Designing a minibinder against pyridoxal phosphate homeostasis protein

The target was pyridoxal phosphate homeostasis protein from Gammaproteobacteria. Its binding site was a largely polar surface of loops and helices, rich in charged side chains.

Target sequence: MTPATKSFDVLAAYRQICERVAKAEHAAGRDPGSVTLVGAAKAQPIEGLRQLIDAGLAHVGENYWQDAAAHLPVDPAHRVAWHFIGPIQSNKTAAIAQHFDWVQSLDREKIAQRLSDQRPAGRPALNVLLQVNISQEDSKSGLRPDRVSAFATQVLDKPGLRLRGLMAIPAPGDSDAYPAMAALMNQLRALTPGVDTLSLGMSADLETAIAAGATMVRIGTALFGPRPQPSST

Starting 80-residue minibinder: MTELEKLEETVKKMKEILKEVRRNGGFKTEKQERKFVNLLYDFDDGYDEIKENGVSEKTLKKAEKIFIKYEEITNFLPFR

Modelled complex:
């Protein structure tokens, strides 16, 4: 009788993803190591996350505060840069400002103001990316592209925040999205030369994103394996 | 529909989605998750709007009861 399942090998997945990123960097004429791998943990079991951090994963992304709160204790020595990459609720901004190094999903001024006010004075300014609704989907997440410059100006006035660039999650099949984000990034650099971060691409399309200039990719199940499912037996 | 009725309807829709999400062990589709996220934005903005518009103390107390339901929903997200 063959066993029905085998455990997912996160360390093998990590090596394979790192190899894919390195190949994509080379194919695109990018310097080795110019793309940051962000592991999107999303309610994954803490043991797999611990193994990846021990193996060298230095950036971890979280979509919701409750999941992040369960994972943060895996890293008591603060070896990891923690990225908030999901929708930001006003009543969670204090916890996010206190515990995270990056927020990639900033798209509302009231949230920017709260995060800035709530960033502890003894910590460096919170690194922020502006999320863009580049595909113009029926989604409340992300700025319209024509509002990016005005919003960036508002963020630059906030002492608790450091504007680093842009993020998007384009509609599936929108082949114009990554070139459009690269163009927006160039416009943003003209406004403020300190921006250096373009967070684009996931496991299905990281090569295309890197070719278009991505500096961060966000990898979930390809790195962590499928999420555990409830059993009815 | 009043602003309070909009908040209550938003929480009701979020609860309905979460029943499905808990049954499935997570969001079944990107479309379902997008609907839930849009409702989060709707609630967050609508609640702040009520607080900012100088409504009666009675209205504020009703909004705060709805906010408690919203907090319960968002503190028990379904993919744990």
């Amino acid at each position: 009788m063959t066993p029905a399942t085998k455990s997912f090998d996160v360390l093998a997945a990590y090596r394979q993803i790192c190899e894919r990123v390195a190949k994509a960097e080379h194919a695109a004429g990018r310097d080795p190591g110019s793309v940051t791998l962000v592991g999107a943990a999303k309610a994954q079991p803490i043991e797999g996350l611990r193994q990846l951090i021990d193996a060298g994963l230095a950036h971890v992304g979280e979509n919701y505060w409750q999941d992040a709160a369960a994972h943060l204790p895996v890293d008591p020595a603060h070896r990891v840069a923690w990225h908030f990459i999901g929708p930001i609720q006003s009543n969670k901004t204090a916890a996010i400002a206190q515990h995270f190094d990056w927020v990639q999903s900033l798209d509302r001024e009231k949230i920017a103001q709260r995060l800035s006010d709530q960033r502890p004075a003894g910590r460096p300014a919170l690194n922020v990316l502006l999320q863009v609704n580049i595909s113009q989907e029926d989604s409340k997440s992300g700025l319209r592209p024509d509002r990016v410059s005005a919003f960036a100006t508002q963020v630059l006035d906030k002492p608790g925040l450091r504007l680093r660039g842009l993020m998007a999650i384009p509609a599936p099949g929108d082949s114009d999205a990554y070139p459009a984000m690269a163009a927006l990034m160039n416009q943003l650099r003209a406004l403020t030369p300190g921006v250096d971060t373009l967070s684009l691409g996931m496991s299905a399309d990281l090569e295309t994103a890197i070719a278009a200039g991505a500096t961060m990719v966000r990898i979930g199940t390809a790195l962590f394996g499928p999420r555990p499912q409830p059993s009815s037996t | 529909m009043t602003e309070l009725e909009k908040l209550e309807e938003t929480v009701k829709k979020m609860k309905e989605i979460l029943k499905e999400v808990r049954r499935n062990g997570g969001f079944k589709t990107e479309k379902q998750e997008r609907k839930f996220v849009n409702l989060l934005y709707d609630f967050d903005d609508g609640y702040d709007e009520i607080k900012e518009n100088g409504v009666s103390e009675k209205t504020l107390k009703k909004a705060e009861k709805i906010f408690i339901k919203y907090e319960e929903i968002t503190n028990f997200l379904p993919f744990r």

Initially, the binder's second helix laid V37 and L40 against target P87, set Y41 among target D107, R108, K140 and S141, and paired aspartates with target R108, K110 and K140. Its third helix met target Q89, N91 and K92. All structures and binding effects here came from computation, not experiment. Each trial altered the incumbent, the best design so far, and substitutions were kept only when the variant replaced it.

Trial 1 made R34M and D48I, and predicted affinity fell sharply. R34 had formed a salt bridge with target E137, and D48 with target K110. M34 instead lay against target S139 and K140, and I48 against target S90, N91 and R114. The binder also shifted, separating N38 from target K140, so the cost may have reflected that rearrangement as much as the missing charges.

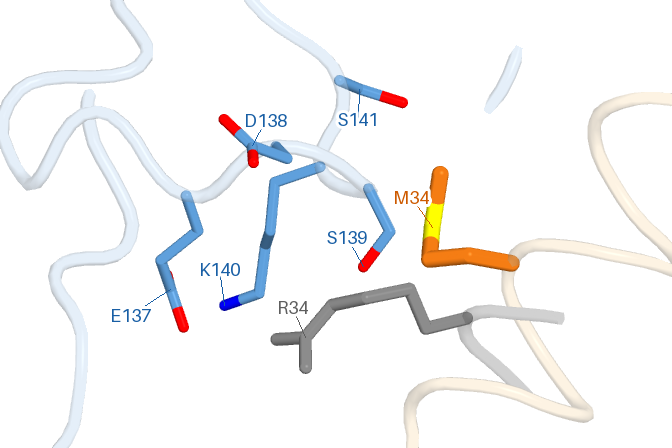
R34M beside target E137 to S141, with the old side chain gray, the new one orange and target residues blue. These views use one predicted model apiece and draw its polar contacts as dashes; the text goes by what most predictions agree on, which may be fewer bonds.

Trial 2, L40F with N75E, was computed to be unfavorable. F40 retained leucine's contacts with target P87 and Q89 and added target Y64. E75 gave up asparagine's hydrogen bond to target K92 and only grazed target Q66. The extra aromatic contact brought no net benefit, although neither substitution could be blamed individually.

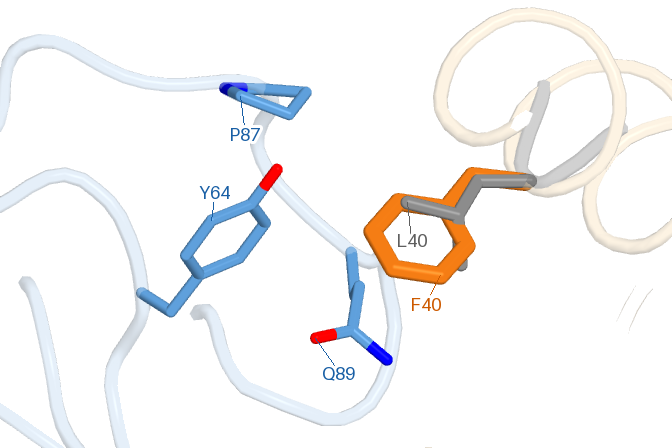
L40F with target Y64, P87 and Q89.

In trial 3, R34Q and N38Q were predicted to destabilize the complex greatly. Q34 rested on target K140 in place of the salt bridge to target E137. N38 had hydrogen-bonded to the backbone of target D138 and K140, whereas Q38 found no lasting partner, and Y41 lost target D107. Glutamine's extra methylene may have carried the amide past those backbone groups.

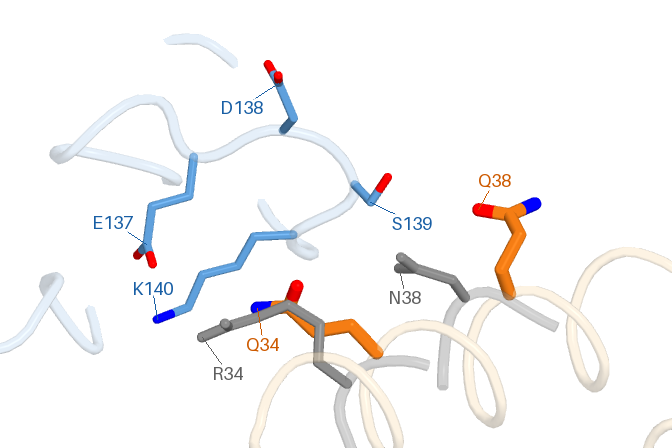
R34Q and N38Q with target E137 to K140.

Trial 4 combined E33Q and R80K, leaving predicted affinity about the same. Q33 lost the hydrogen bond to target Y64, while residue 80 traded a glancing contact with target Q66 for others with target K42 and R227. New hydrogen bonds elsewhere, including one from the F79 backbone to target R227, may have compensated. The starting design remained the incumbent.

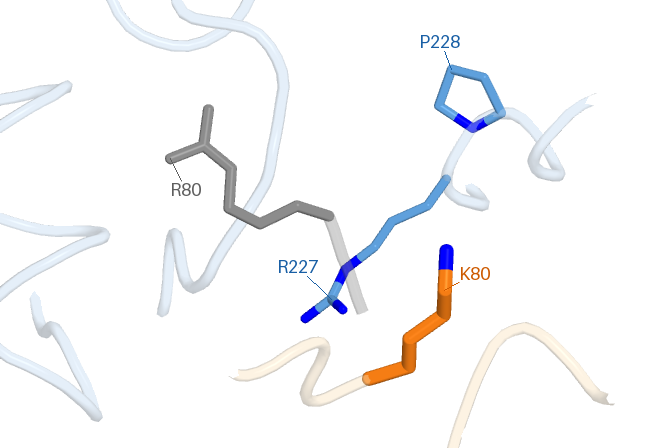
R80K near target R227 and P228, with the old binder overlaid on the new pose.

Trial 5 paired N75E with F79I and was predicted to be harmless, though no improvement. E75 touched target Q66 instead of bonding to target K92, and residue 79 moved from target A43 to target K42, Y64 and R227. Either the lost bond mattered little or the new packing offset it.

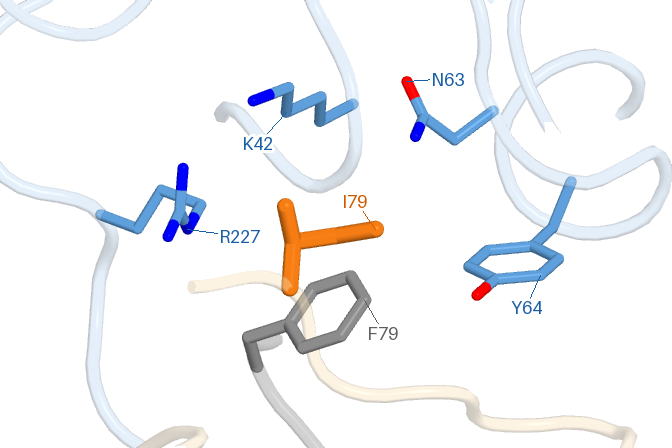
F79I near target K42, Y64 and R227, with the old binder overlaid on the new pose.

With L40F and F67L in trial 6, predicted affinity decreased. F40 touched target Q89 but no longer target P87, and L67 lost phenylalanine's contact with target N91. Both variants containing L40F had now fared worse, suggesting that leucine fitted better here, although each carried a second substitution.

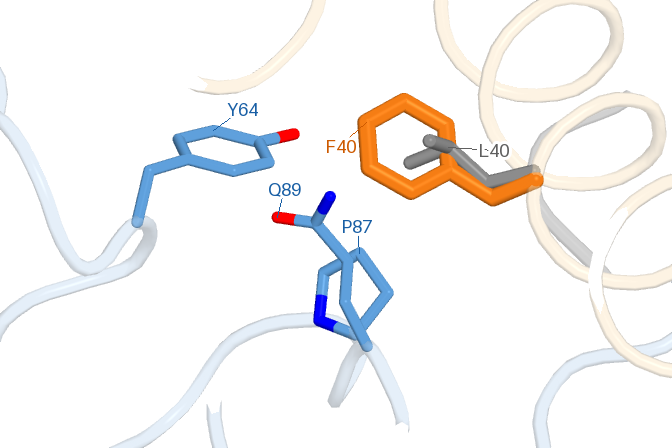
L40F beside target Y64, P87 and Q89.

Trial 7 introduced Y41Q and Y70Q, which were computed to be strongly unfavorable. Q41 still met target R108 and K140 but lost the hydrogen bond to target D107 and the packing on target S141. Q70 merely brushed target Q89, to which Y70 had hydrogen-bonded. Glutamine is polar too, but probably lacked the reach and broad face of tyrosine.

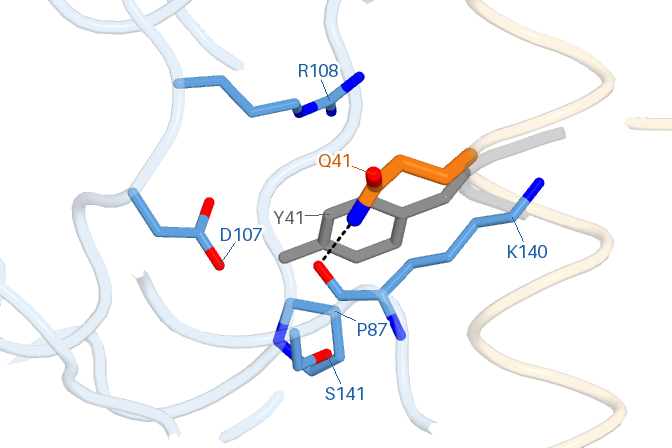
Y41Q among target P87, D107, R108, K140 and S141.

Trial 8 introduced E30W and P78M, which were predicted to stabilize the complex. E30 had scarcely reached target P172, whereas W30 spread over target E137, P170, A171 and P172. P78 had had no regular partner, but M78 reached target Q66 and D67. An indole ring suits the nonpolar faces of proline and alanine, and methionine offers flexible reach, so either could have contributed. This variant became the incumbent.

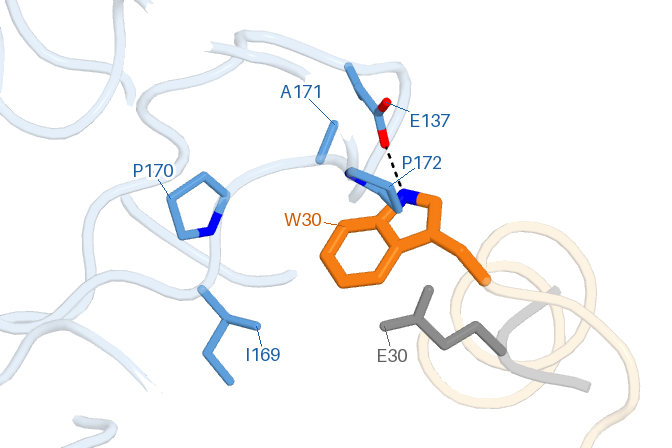
E30W with target E137 and I169 to P172.

In trial 9, D44S and D45N lowered predicted affinity steeply. D44 had hydrogen-bonded to the backbone and side chain of target S90, and each aspartate had formed a salt bridge with target R108. S44 kept only the side-chain bond, and N45 hardly met the arginine. Negative charge seemed important in this basic region.

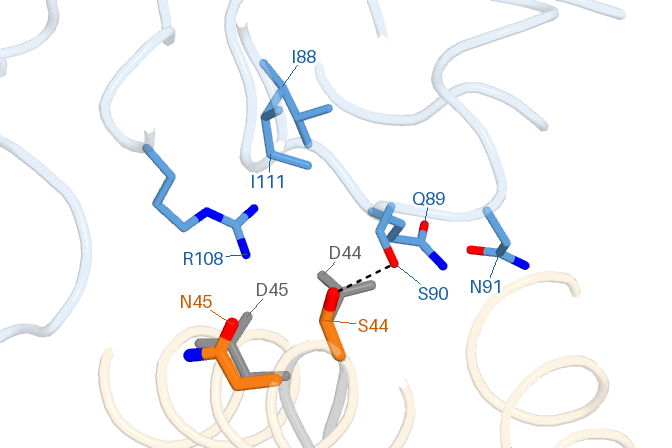
D44S and D45N with target Q89, S90, N91 and R108.

Trial 10, N38F with E52Q, was predicted to be very harmful. F38 leaned on target K140 but could not reproduce asparagine's hydrogen bonds to the target backbone, and W30, L40 and Y41 each lost some packing. Residue 52 had no persistent contact before or after, making position 38 the likelier cause, in agreement with trial 3.

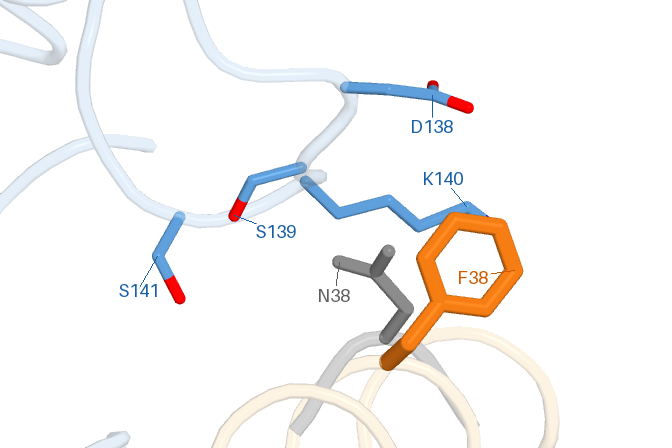
N38F with target D138 to S141.

Trial 11 made D48Q and F79R, and predicted affinity rose. In the incumbent, D48 had hydrogen-bonded to target S90 and paired with target R114, whereas Q48 simply rested on that serine. F79 had only skimmed target A43, but R79 lay against target Y64 and formed a salt bridge with target D67. Nearby, N75 gained a hydrogen bond to target Y64, M78 reached target P87, and the R80 backbone bonded to target R227. Better seating of the binder's C-terminal end was a plausible explanation, though neither substitution was tested alone. Both passed into the new incumbent.

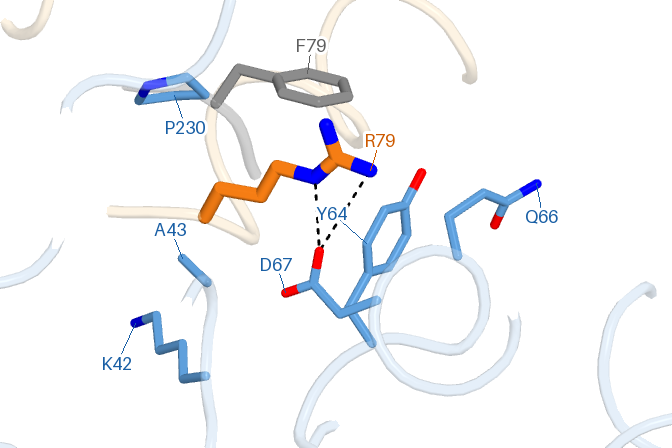
F79R near target A43, Y64 and D67, with the old binder overlaid on the new pose.

R34V and E49D, in trial 12, were computed to be roughly neutral and were not kept. By then R34 hydrogen-bonded to target S141 rather than pairing with target E137. V34 touched target S139, while D49 made a salt bridge to target K110 that E49 had lacked. Arginine was thus replaceable in this setting, perhaps with help from the new charge pair.

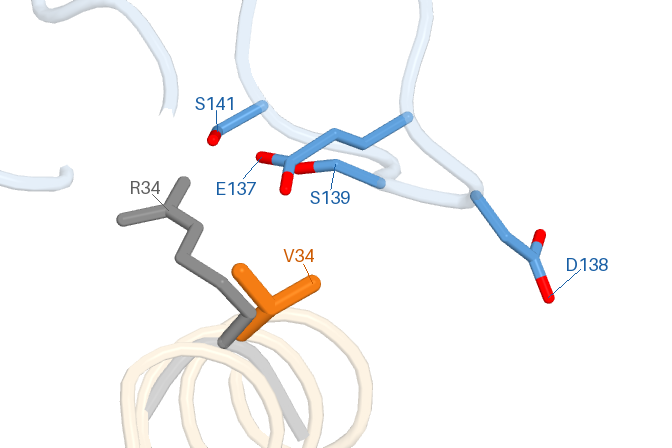
R34V with target E137, D138, S139 and S141.

Trial 13 combined E49D with R80Q, and predicted affinity hardly moved. D49 again paired with target K110. Q80 lost arginine's contact with target P230 but preserved the hydrogen bond to target R227, which used the binder's backbone and presumably needed no particular side chain. The incumbent stayed.

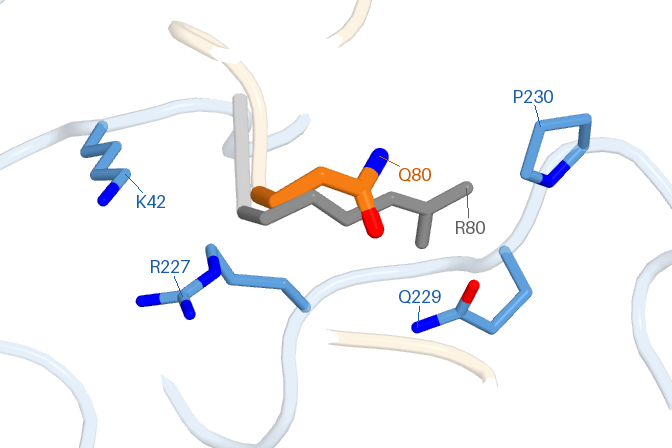
R80Q with target K42, R227, Q229 and P230.

In trial 14, E33V and E71Y were predicted to destabilize the complex severely. E33 had only grazed target K42, but E71 had held a hydrogen bond to target N91 and a salt bridge with target K92. The variant sat in a different pose, with V33 on target P179, A211 and A212 and Y71 just reaching target Q187. Losing E71's polar contacts may have weakened the original arrangement, though E33V could also have contributed.

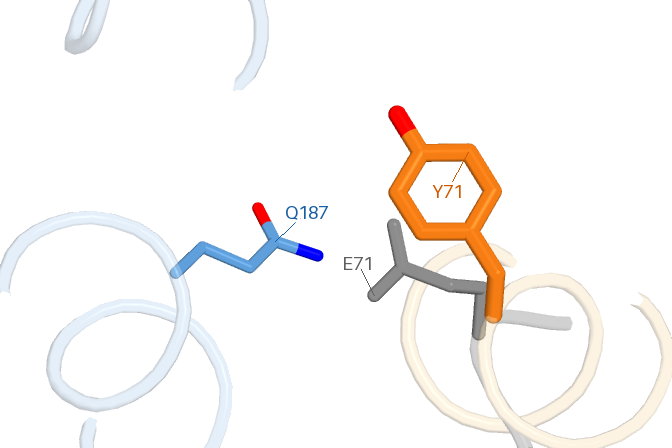
E71Y near target Q187, with the old binder overlaid on the new pose.

Trial 15, I50M with N75H, was predicted to be harmless but did not displace the incumbent. Neither I50 nor M50 consistently touched the target. H75 reproduced asparagine's hydrogen bond and packing with target Y64, plausibly because imidazole offers similar donor and acceptor chemistry.

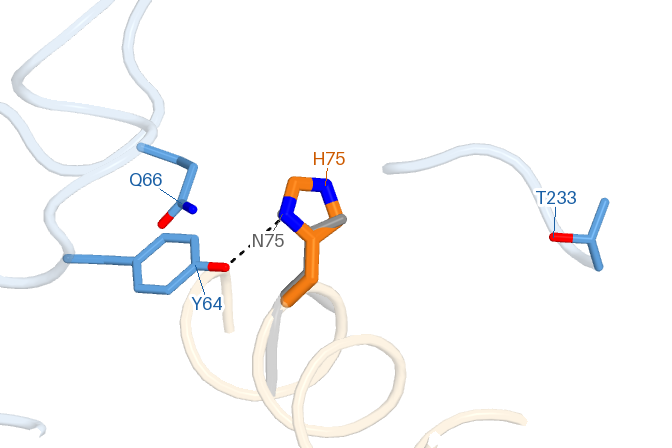
N75H with target Y64, Q66 and T233.

With F67I and R79Y in trial 16, predicted affinity decreased greatly. I67 barely reached target N91, where phenylalanine had packed. Y79 lost both the contact with target Y64 and the salt bridge to target D67, and N75 no longer bonded to target Y64. An uncharged ring apparently could not maintain that network, although the shorter residue 67 may have shared the blame.

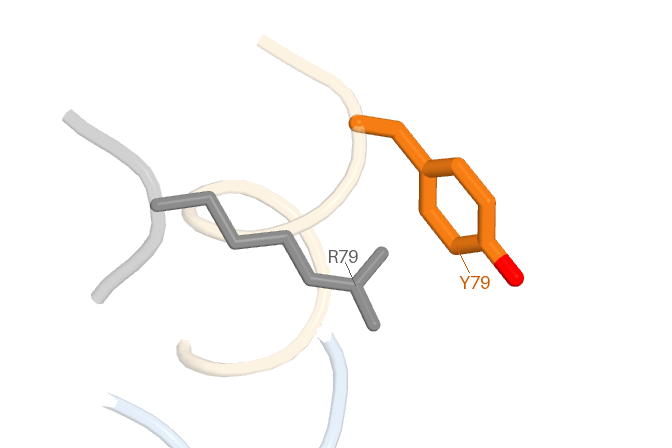
R79Y, with the old binder overlaid on the new pose and no target residue near enough to draw.

Trial 17 made D44L and N75W, which were computed to be highly unfavorable. The binder could not be placed reliably, so no new contacts could explain the result. Leucine could not have supplied D44's polar bonds to target S90 and R108, and tryptophan may have been too bulky where N75 had met target Y64.

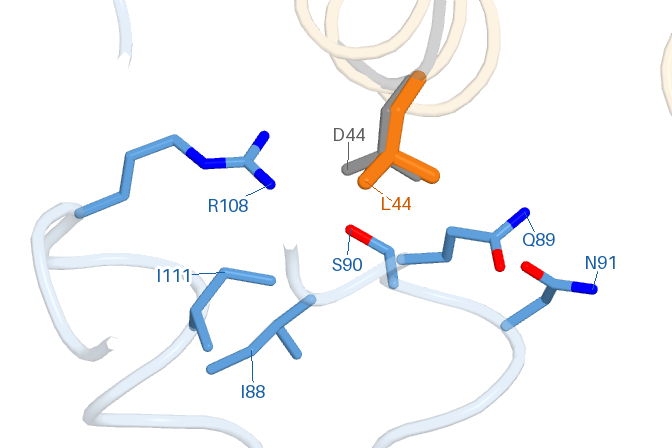
D44L near target Q89, S90 and R108, with the variant overlaid on the earlier design's pose.

Trial 18 paired D44A with R80H, and predicted affinity fell sharply. Again the binding position was uncertain. R80 had contacted target R227 and P230 but had tolerated glutamine, so suspicion rested mainly on removing the carboxylate that engaged target S90 and R108.

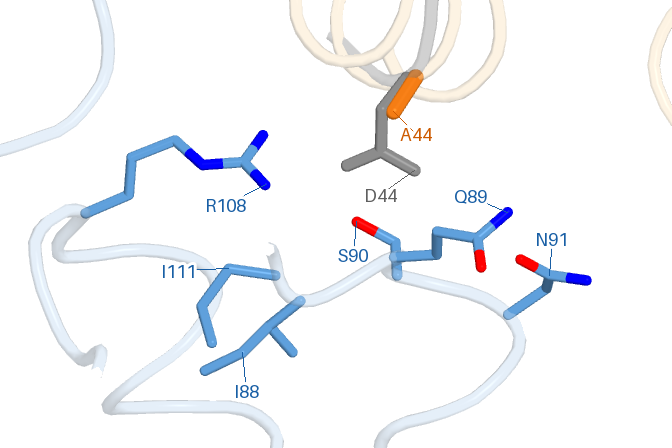
D44A near target Q89, S90 and R108, with the variant overlaid on the earlier design's pose.

The best design overall came from trial 11 and carried E30W, D48Q, P78M and F79R. Its interface was modelled with confidence and computed to be far more favorable than that of the start.

Final sequence: MTELEKLEETVKKMKEILKEVRRNGGFKTWKQERKFVNLLYDFDDGYQEIKENGVSEKTLKKAEKIFIKYEEITNFLMRR

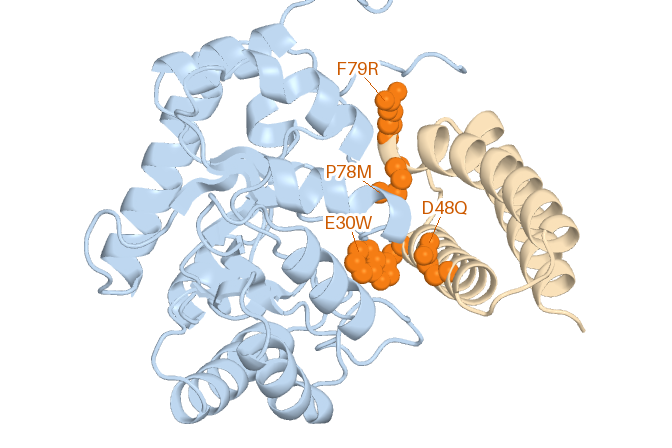
The whole final complex, with the target pale blue, the binder pale orange and side chains that differ from the start as orange spheres.

Because substitutions came in pairs, single-position preferences remained inferences. On the binder's second helix, the predictions favored precisely sized polar groups: N38 for the backbone of target D138 and K140, Y41 for target D107, D44 for target S90 and R108, and D45 for that same arginine. They also favored a broad aromatic, W30, against the target loop around P172, and an aliphatic L40 on target P87 and Q89.

On the third helix, the predictions favored F67 against target N91, Y70 bonded to target Q89, an acidic E71 beside target K92, asparagine or histidine at 75 and a flexible M78 by target Y64, and a basic R79 facing target D67. Binder positions 49, 50 and 80 accepted some change. The predictions argued against enlarging binder residues 38 or 40, shortening the interface aromatics, or removing the charge at 71 or 79, and most consistently against giving up the aspartate at 44.